Biochemist: The target is the molybdopterin synthase sulfur carrier subunit from Pseudomonadota: MARVVSISSKVRDLTGGLDAFDVEAATVRGLIRALEAKFPGLGDLVENEMSLAIDGEIHQDAMLEPLSPGSEVVLIPRISGG

The starting antibody Fv is: VH: EVQLVQSGAEVKKPGASVKVSCKASGYTFTSYLIHWVRQAPGQGLEWIGGIGPKRGRAFYRRKFQGRVTMTADTSTSTVYMELSSLRSEDTAVYYCAREDYRRLGFDYWGQGTLVTVSS VL: DVQVTQSPSSLSASVGDRVTITCRSSESLRLSEGTDLLSWYLHKPGKAPQLLIYEGSKRASGVPDRFSGSGSGTDFTLTISSLQPEDFATYYCQQGYTVAPTFGQGTKVEIK

Here is the predicted structure of the unmutated complex.
């Protein structure tokens, strides 16, 4: 069971106001699939517009990363430019 | 239309290396994972490893760790698998296959590359 | 490692028969929302494998509706409701739940 956290308004719009919730998955790609199944459009949002911090480490290409029981996954909006 | 086109058959001696290519077309290359799967004569399908083509993050089945390297070239939409220290049991047809995070499963496969390892 | 085991290893059947193949996983493949990360493939000699069923029960694009997947968690079934001449092949289940996907041993469906 991984804990997903985000303060993004786009995430809250898709989750009906939730900014934290638990998901059963063993990989990031399974996590994203579960997010899309529960909240239509959220998997696409995460894939296209967000980075993931997994247990405090930011991953730029996280799809193939494993998740441990109790992992925390923070959805962080990507900011282009700079 | 989605296509994965692999390089041609290879014949190698034990101890050599082989590098098989998989060129993708008909889709956004960086949006899909690429996996490699092989089938030895008379055997079932065996997953070797996979790669995320954006940054080239690869992961391998433990059995192949240290002998296999997967790389991606986004400018040519091509993934490579190199297997070193070849043995006769590595004789197999090697397939590349893609996976979409939106519907997990290997939906398109390359045509296969026969690699024969013999003395 | 998550293991998946198919049954039977082979079977003989006639055109028109209903065929069932089972796949058992050593661990649950189920995501929070009830999606099961198990796929079924058809494989003929000299051809690439073809995805039939993904996520436990969803039919891939272009796959005839005589193919259906069922089950959940650890126990899964592929059903071919009326076997056709082109369905004689080897079938594989595959778990996609962990980082390292694994395939079942295969089930060869032969003409009787």
């Amino acid at each position: 069971m991984a804990r997903v956290v985000s303060i993004s308004s786009k995430v809250r719009d898709l989750t009906g106001g939730l900014d934290a919730f638990d998901v059963e998955a063993a990989t990031v790609r399974g996590l994203i699939r579960a997010l899309e199944a529960k909240f239509p459009g959220l998997g696409d949002l995460v894939e296209n517009e967000m980075s993931l911090a997994i247990d405090g480490e930011i991953h730029q290409d996280a799809m193939l990363e494993p998740l441990s029981p109790g992992s925390e996954v923070v959805l962080i909006p990507r900011i282009s430019g700079g | 239309e989605v296509q994965l086109v692999q390089s041609g058959a290879e014949v190698k001696k034990p101890g050599a290396s082989v590098k098989v290519s998989c060129k993708a077309s008909g889709y956004t290359f960086t949006s899909y994972l690429i996996h490699w799967v092989r089938q030895a004569p008379g055997q079932g399908l065996e997953w070797i490893g996979g790669i995320g083509p954006k940054r080239g993050r690869a992961f391998y089945r433990r059995k192949f760790q240290g002998r296999v390297t997967m790389t991606a070239d986004t400018s040519t939409s091509t993934v490579y698998m190199e297997l070193s220290s070849l043995r006769s049991e590595d004789t197999a047809v090697y397939y590349c296959a893609r996976e979409d995070y939106r519907r997990l499963g290997f939906d398109y496969w390359g045509q296969g590359t026969l690699v024969t390892v013999s003395s | 490692d998550v293991q998946v085991t198919q049954s039977p290893s082979s079977l003989s059947a006639s055109v028109g028969d209903r065929v069932t193949i089972t796949c058992r996983s050593s661990e649950s493949l189920r995501l929070s929302e009830g999606t099961d990360l198990l796929s079924w493939y058809l494989h003929k000699p000299g051809k690439a494998p073809q995805l039939l069923i993904y996520e436990g029960s969803k039919r891939a694009s272009g796959v005839p509706d005589r193919f259906s997947g069922s089950g959940s968690g650890t126990d899964f079934t592929l059903t071919i409701s009326s076997l056709q001449p082109e369905d004689f092949a080897t079938y594989y289940c595959q778990q996609g739940y962990t980082v390292a996907p694994t395939f079942g041993q295969g089930t060869k469906v032969e003409i009787k």

How does it sit?

Structural biologist: Every structure and outcome here is computed, not measured. H: and L: mark the antibody's heavy and light chains, each numbered sequentially; unprefixed residues are the target's. CDR-H3 lies against the helices bearing Arg29, Arg33 and Asp44, while CDR-H2 meets the loop around Asp61. CDR-L1 and CDR-L3 cover the stretch around Glu24 and the adjoining helix.

Biochemist: What does L:T35E do?

Structural biologist: L:Thr35 only grazes Arg33 and Ala37. The variant ranks worse than its parent, the best design so far. It has no reliable pose, so the cause is unclear.

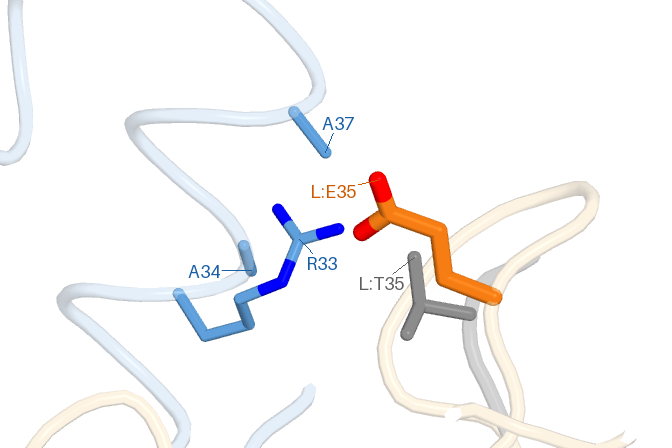
L:T35E overlaid on the parent's pose, with the old side chain gray, the new one orange, and target Arg33, Ala34 and Ala37 blue. In every panel, a dashed line is a polar contact in that particular model; the text counts only contacts that most of the models share.

Biochemist: And H:G56A + L:V99I?

Structural biologist: H:Gly56 skims Asp61, and L:Val99 rests on Thr27 and Pro66. The calculation disfavors the pair and cannot place it confidently. Both swaps add bulk, so crowding is possible.

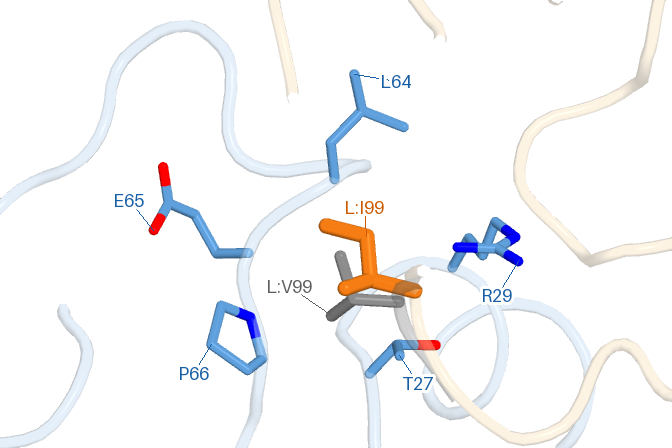
L:V99I overlaid on the parent's pose, near Thr27 and Pro66.

Biochemist: What about H:R55K + H:L104I?

Structural biologist: H:Arg55 hydrogen-bonds to Gln60 and Asp61, while H:Leu104 lies against Arg29 and Arg33. This variant is a better predicted binder and becomes the parent. H:Lys55 packs against Gln60 and Asp61, keeping the backbone bond, and H:Ile104 retains both arginines. H:Gly56 and H:Arg57 gain contacts with Asp61, suggesting a better seated CDR-H2, though neither swap can be credited alone.

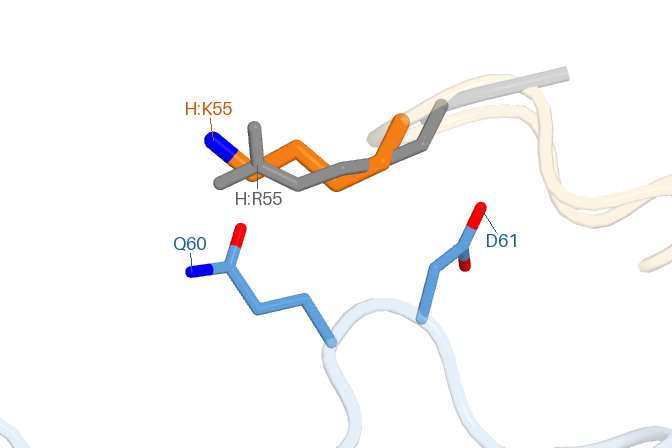
H:R55K beside Gln60 and Asp61.

Biochemist: How does L:G96S fare?

Structural biologist: L:Gly96 makes a backbone hydrogen bond to Arg29. The variant ranks about the same, so the parent stays. Serine keeps that bond, which needs no particular side chain, although heavy-chain contacts with Asp61 and Arg33 lapse.

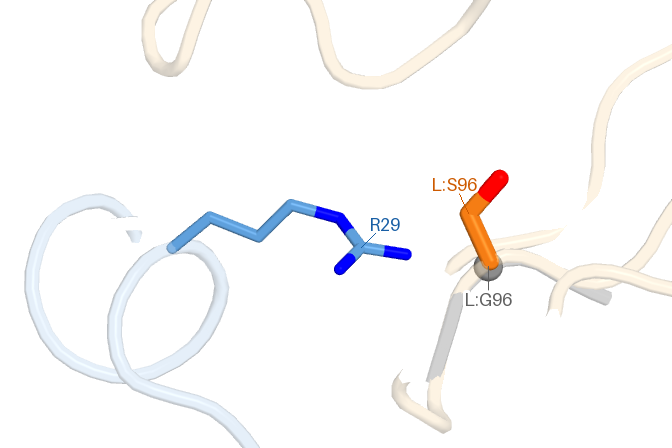
L:G96S beside Arg29.

Biochemist: And H:P53L + H:R57K + L:G96S?

Structural biologist: H:Pro53 brushes Asp61, H:Arg57 lies against it and salt-bridges Glu65, and L:Gly96 bonds to Arg29. The combination is favored by the calculation and carried forward. H:Leu53 remains peripheral, L:Ser96 keeps its bond, and H:Lys57 retains the bridge while adding a backbone bond to Asp61. Since serine alone changes little, the CDR-H2 swaps probably contribute.

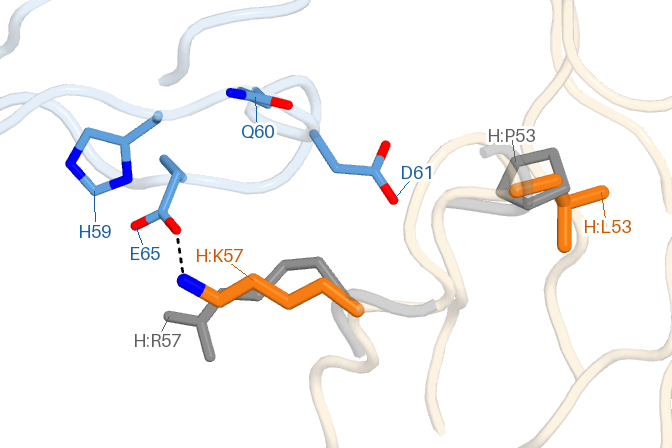
H:R57K and H:P53L near Gln60, Asp61 and Glu65.

Biochemist: What happens with H:Y101T + H:R102T + L:R30N?

Structural biologist: H:Tyr101 nestles among Ile32, Gly43, Glu47 and Met63 and hydrogen-bonds to Asp44. H:Arg102 bridges to Asp44 and bonds to Arg33, while L:Arg30 hardly reaches Glu24. This ranks far worse, with no dependable pose. Threonines probably cannot replace the ring's surface and the arginine's charge.

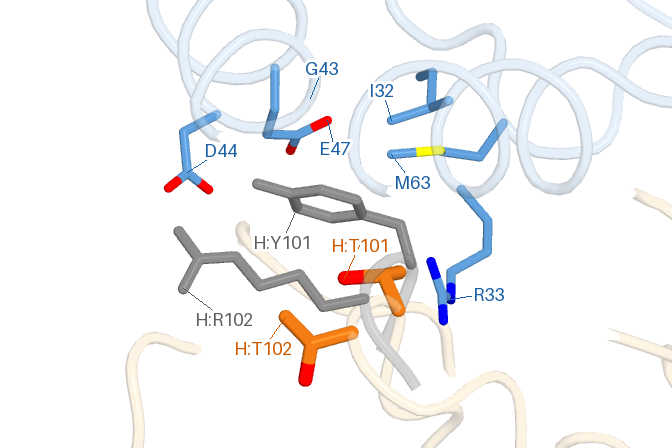
H:Y101T and H:R102T overlaid on the parent's pose, near Ile32, Asp44 and Glu47.

Biochemist: And H:Y101W?

Structural biologist: This replaces the same tyrosine, between Ile32, Met63 and the acidic helix. The swap is predicted to stabilize the complex and joins the parent. Tryptophan keeps the packing, extends it to Arg33, Glu36 and Asp44, and hydrogen-bonds to Glu47 instead of Asp44. H:Arg102 also gains a salt bridge to Glu47. The larger ring seems to fill this site more fully while still donating a hydrogen bond.

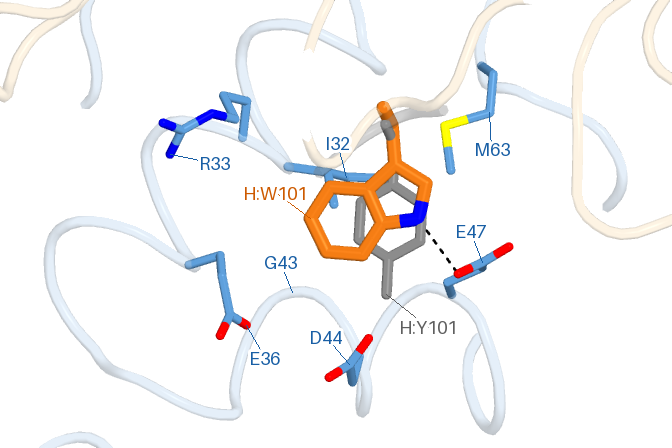
H:Y101W among Ile32, Glu36, Asp44, Glu47 and Met63.

Biochemist: What does L:L31D do?

Structural biologist: L:Leu31 covers Ala25, Gly30, Arg33 and Ala34. The variant is a poorer predicted binder. Aspartate merely grazes Glu24 and Ala34, and a new bridge from L:Glu33 to Lys38 does not compensate. Lost nonpolar packing is the likely cost.

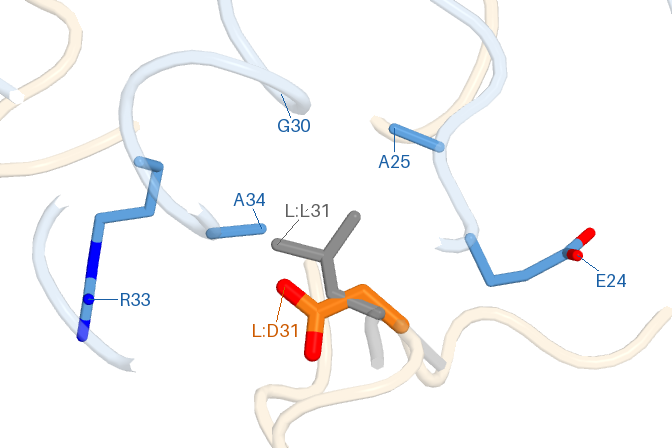
L:L31D near Ala25, Gly30, Arg33 and Ala34.

Biochemist: How about H:W101K + L:E33L + L:V99M?

Structural biologist: H:Trp101 fills the site by Ile32, L:Glu33 leans on Ala37 and Lys38, and L:Val99 meets Thr27 and Pro66. The calculation strongly disfavors this set and finds no convincing pose. Losing the ring is a plausible cause, though it isn't isolated.

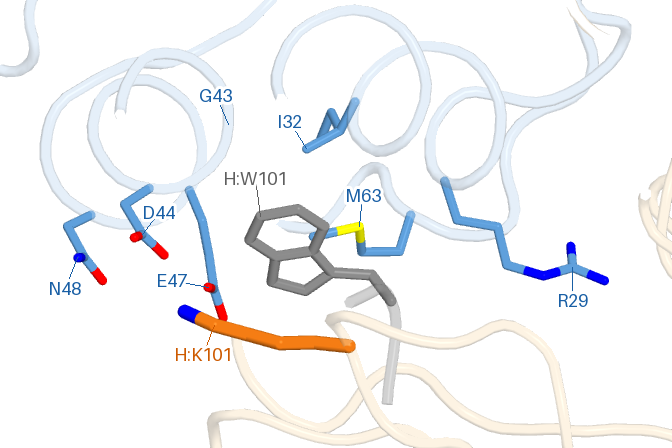
H:W101K overlaid on the parent's pose, near Ile32, Asp44, Glu47 and Met63.

Biochemist: And H:I104Q + L:E33H?

Structural biologist: H:Ile104 contacts Arg29 and Arg33, and L:Glu33 contacts Ala37 and Lys38. The pair ranks far worse, and its placement is uncertain. Glutamine may suit the arginines' hydrocarbon stems poorly, and histidine removes a negative charge near Lys38.

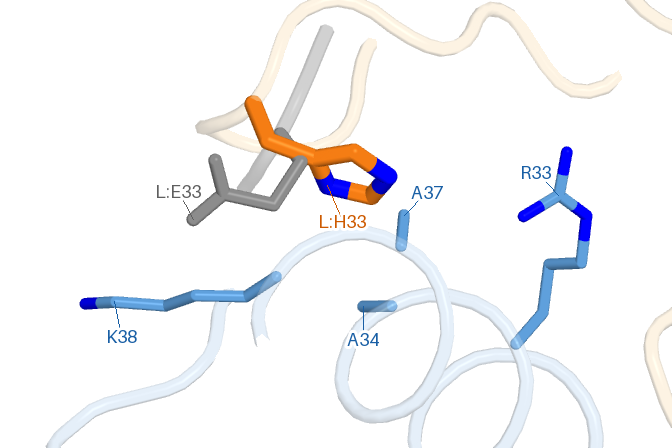
L:E33H overlaid on the parent's pose, near Ala37 and Lys38.

Biochemist: What comes of H:L33F + H:E99W?

Structural biologist: H:Leu33 sits against Met63 and Leu64, and H:Glu99 salt-bridges Arg29. The result is a much poorer predicted binder, without a trustworthy pose. Tryptophan cannot supply that bridge, and both rings may crowd the interface.

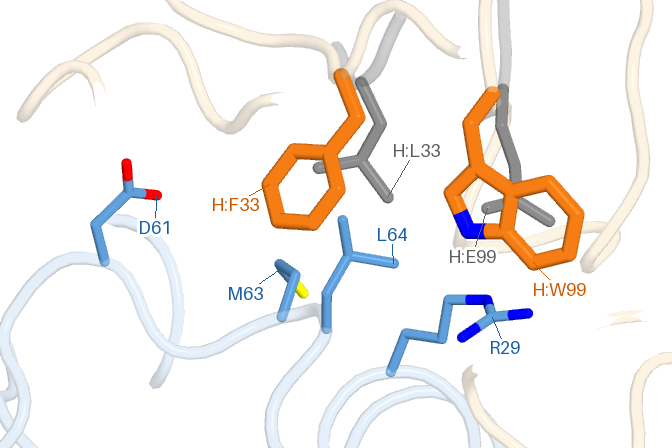
H:L33F and H:E99W overlaid on the parent's pose, near Arg29, Met63 and Leu64.

Biochemist: And H:G52F + H:I104F + L:S32D?

Structural biologist: H:Gly52 skims Asp61 and Leu64, and H:Ile104 lies on Arg29 and Arg33. L:Ser32 hugs Val23 and Glu24, hydrogen-bonding to the latter's backbone. These swaps are predicted to destabilize the complex greatly. H:Phe104 keeps both arginines, but H:Phe52 takes over Met63 and Leu64 from H:Leu33, and L:Asp32 loses the serine's bonds. Crowding and repulsion from Glu24 could both contribute.

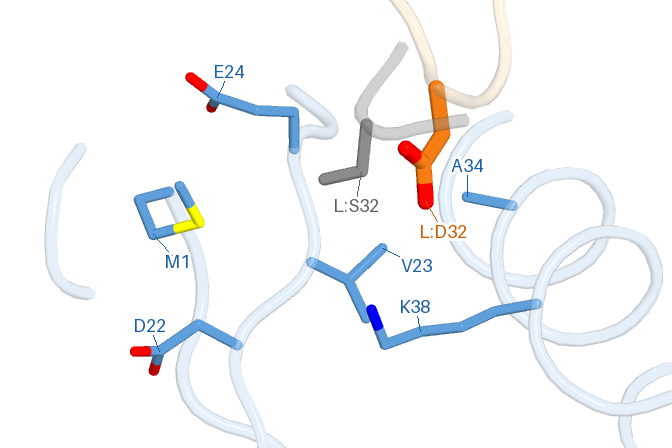
L:S32D near Val23, Glu24 and Ala34.

Biochemist: What about L:L31D + L:E33N + L:V99I?

Structural biologist: L:Leu31 covers the Ala25 patch, L:Glu33 meets Ala37 and Lys38, and L:Val99 touches Thr27 and Pro66. This variant ranks far worse. L:Asp31 now salt-bridges Arg33, L:Asn33 bonds to that residue's backbone, and L:Ile99 trades Thr27 for Leu64. The new polar contacts apparently cannot repay the lost packing.

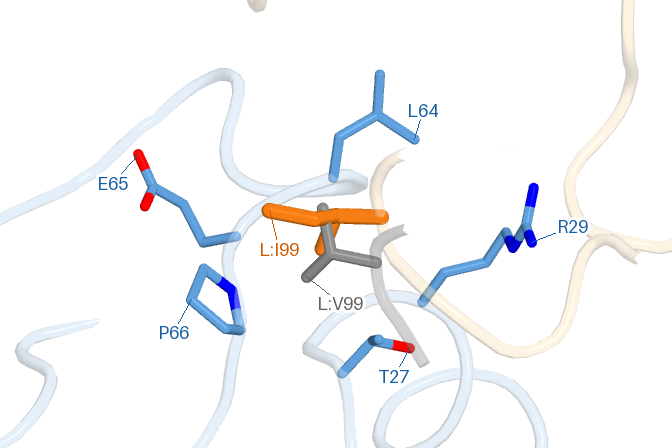
L:V99I near Thr27, Leu64 and Pro66.

Biochemist: How does H:G56R + L:E33D + L:T35Q fare?

Structural biologist: H:Gly56 has a backbone bond to Asp61, L:Glu33 reaches Ala37 and Lys38, and L:Thr35 brushes Arg33. The calculation disfavors the variant. H:Arg56 keeps the bond and L:Gln35 settles against Arg33, but the shorter L:Asp33 loses Lys38, which may explain part of the drop.

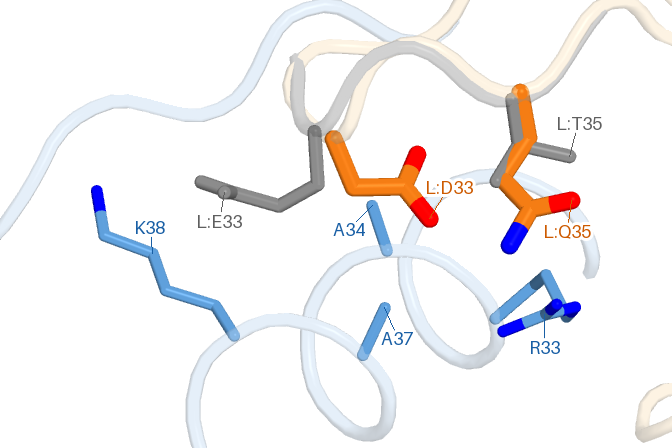
L:E33D and L:T35Q near Arg33, Ala37 and Lys38.

Biochemist: And L:T98S?

Structural biologist: L:Thr98 has only glancing contact with Thr27 and Arg29. The ranking is essentially unchanged, and the parent stays. Serine sits similarly, so the methyl group seems dispensable.

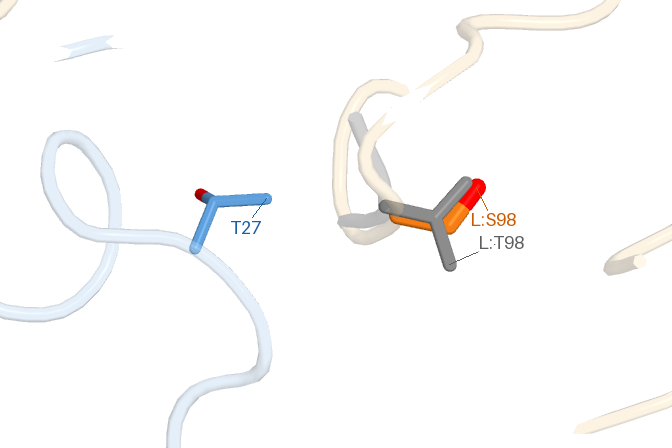
L:T98S beside Thr27.

Biochemist: What does L:Y97I do?

Structural biologist: L:Tyr97 hydrogen-bonds to Glu24 and lies across Ala25 and Ala26. Isoleucine makes a far poorer predicted binder. It scarcely reaches Ala26 and Thr27, suggesting that the ring's reach, its hydroxyl or both matter.

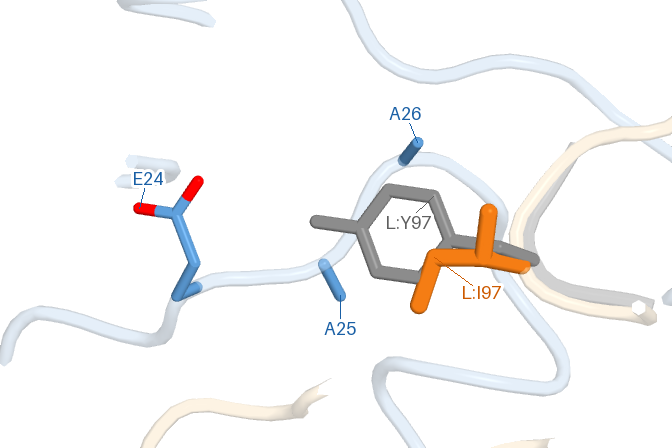
L:Y97I near Glu24, Ala25 and Ala26.

Biochemist: Which design comes out best overall?

Structural biologist: The one carrying H:P53L + H:R55K + H:R57K + H:Y101W + H:L104I + L:G96S. It ranks far better than the start and has a confidently predicted interface: VH: EVQLVQSGAEVKKPGASVKVSCKASGYTFTSYLIHWVRQAPGQGLEWIGGIGLKKGKAFYRRKFQGRVTMTADTSTSTVYMELSSLRSEDTAVYYCAREDWRRIGFDYWGQGTLVTVSS VL: DVQVTQSPSSLSASVGDRVTITCRSSESLRLSEGTDLLSWYLHKPGKAPQLLIYEGSKRASGVPDRFSGSGSGTDFTLTISSLQPEDFATYYCQQSYTVAPTFGQGTKVEIK

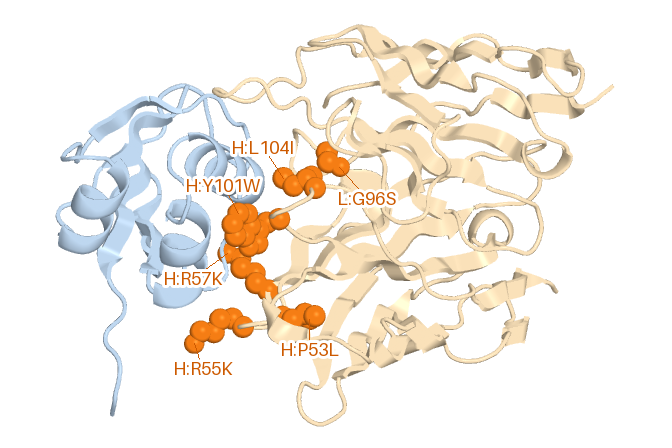
The final complex, with the target pale blue, the binder pale orange, and side chains that differ from the start as orange spheres.

Biochemist: So what does this target want from a binder?

Structural biologist: Single swaps give the clearest evidence. The predictions favor a large, hydrogen-bonding aromatic, H:Trp101, between Ile32 and Glu47; nonpolar L:Leu31 over Ala25 and Gly30; and the ring of L:Tyr97 reaching toward Glu24.

Combined swaps suggest, less firmly, keeping charges complementary: H:Glu99 with Arg29, H:Arg102 with Asp44 and Glu47, and H:Lys57 with Glu65. They also support aliphatic side chains like H:Leu33 and H:Ile104, small L:Ser32 against the Glu24 backbone, and CDR-H2 backbone bonds to Asp61.

The predictions argue against removing the interface rings, adding bulky aromatics around Arg29 and Leu64, and trading snug nonpolar packing for charge, even when a new salt bridge appears.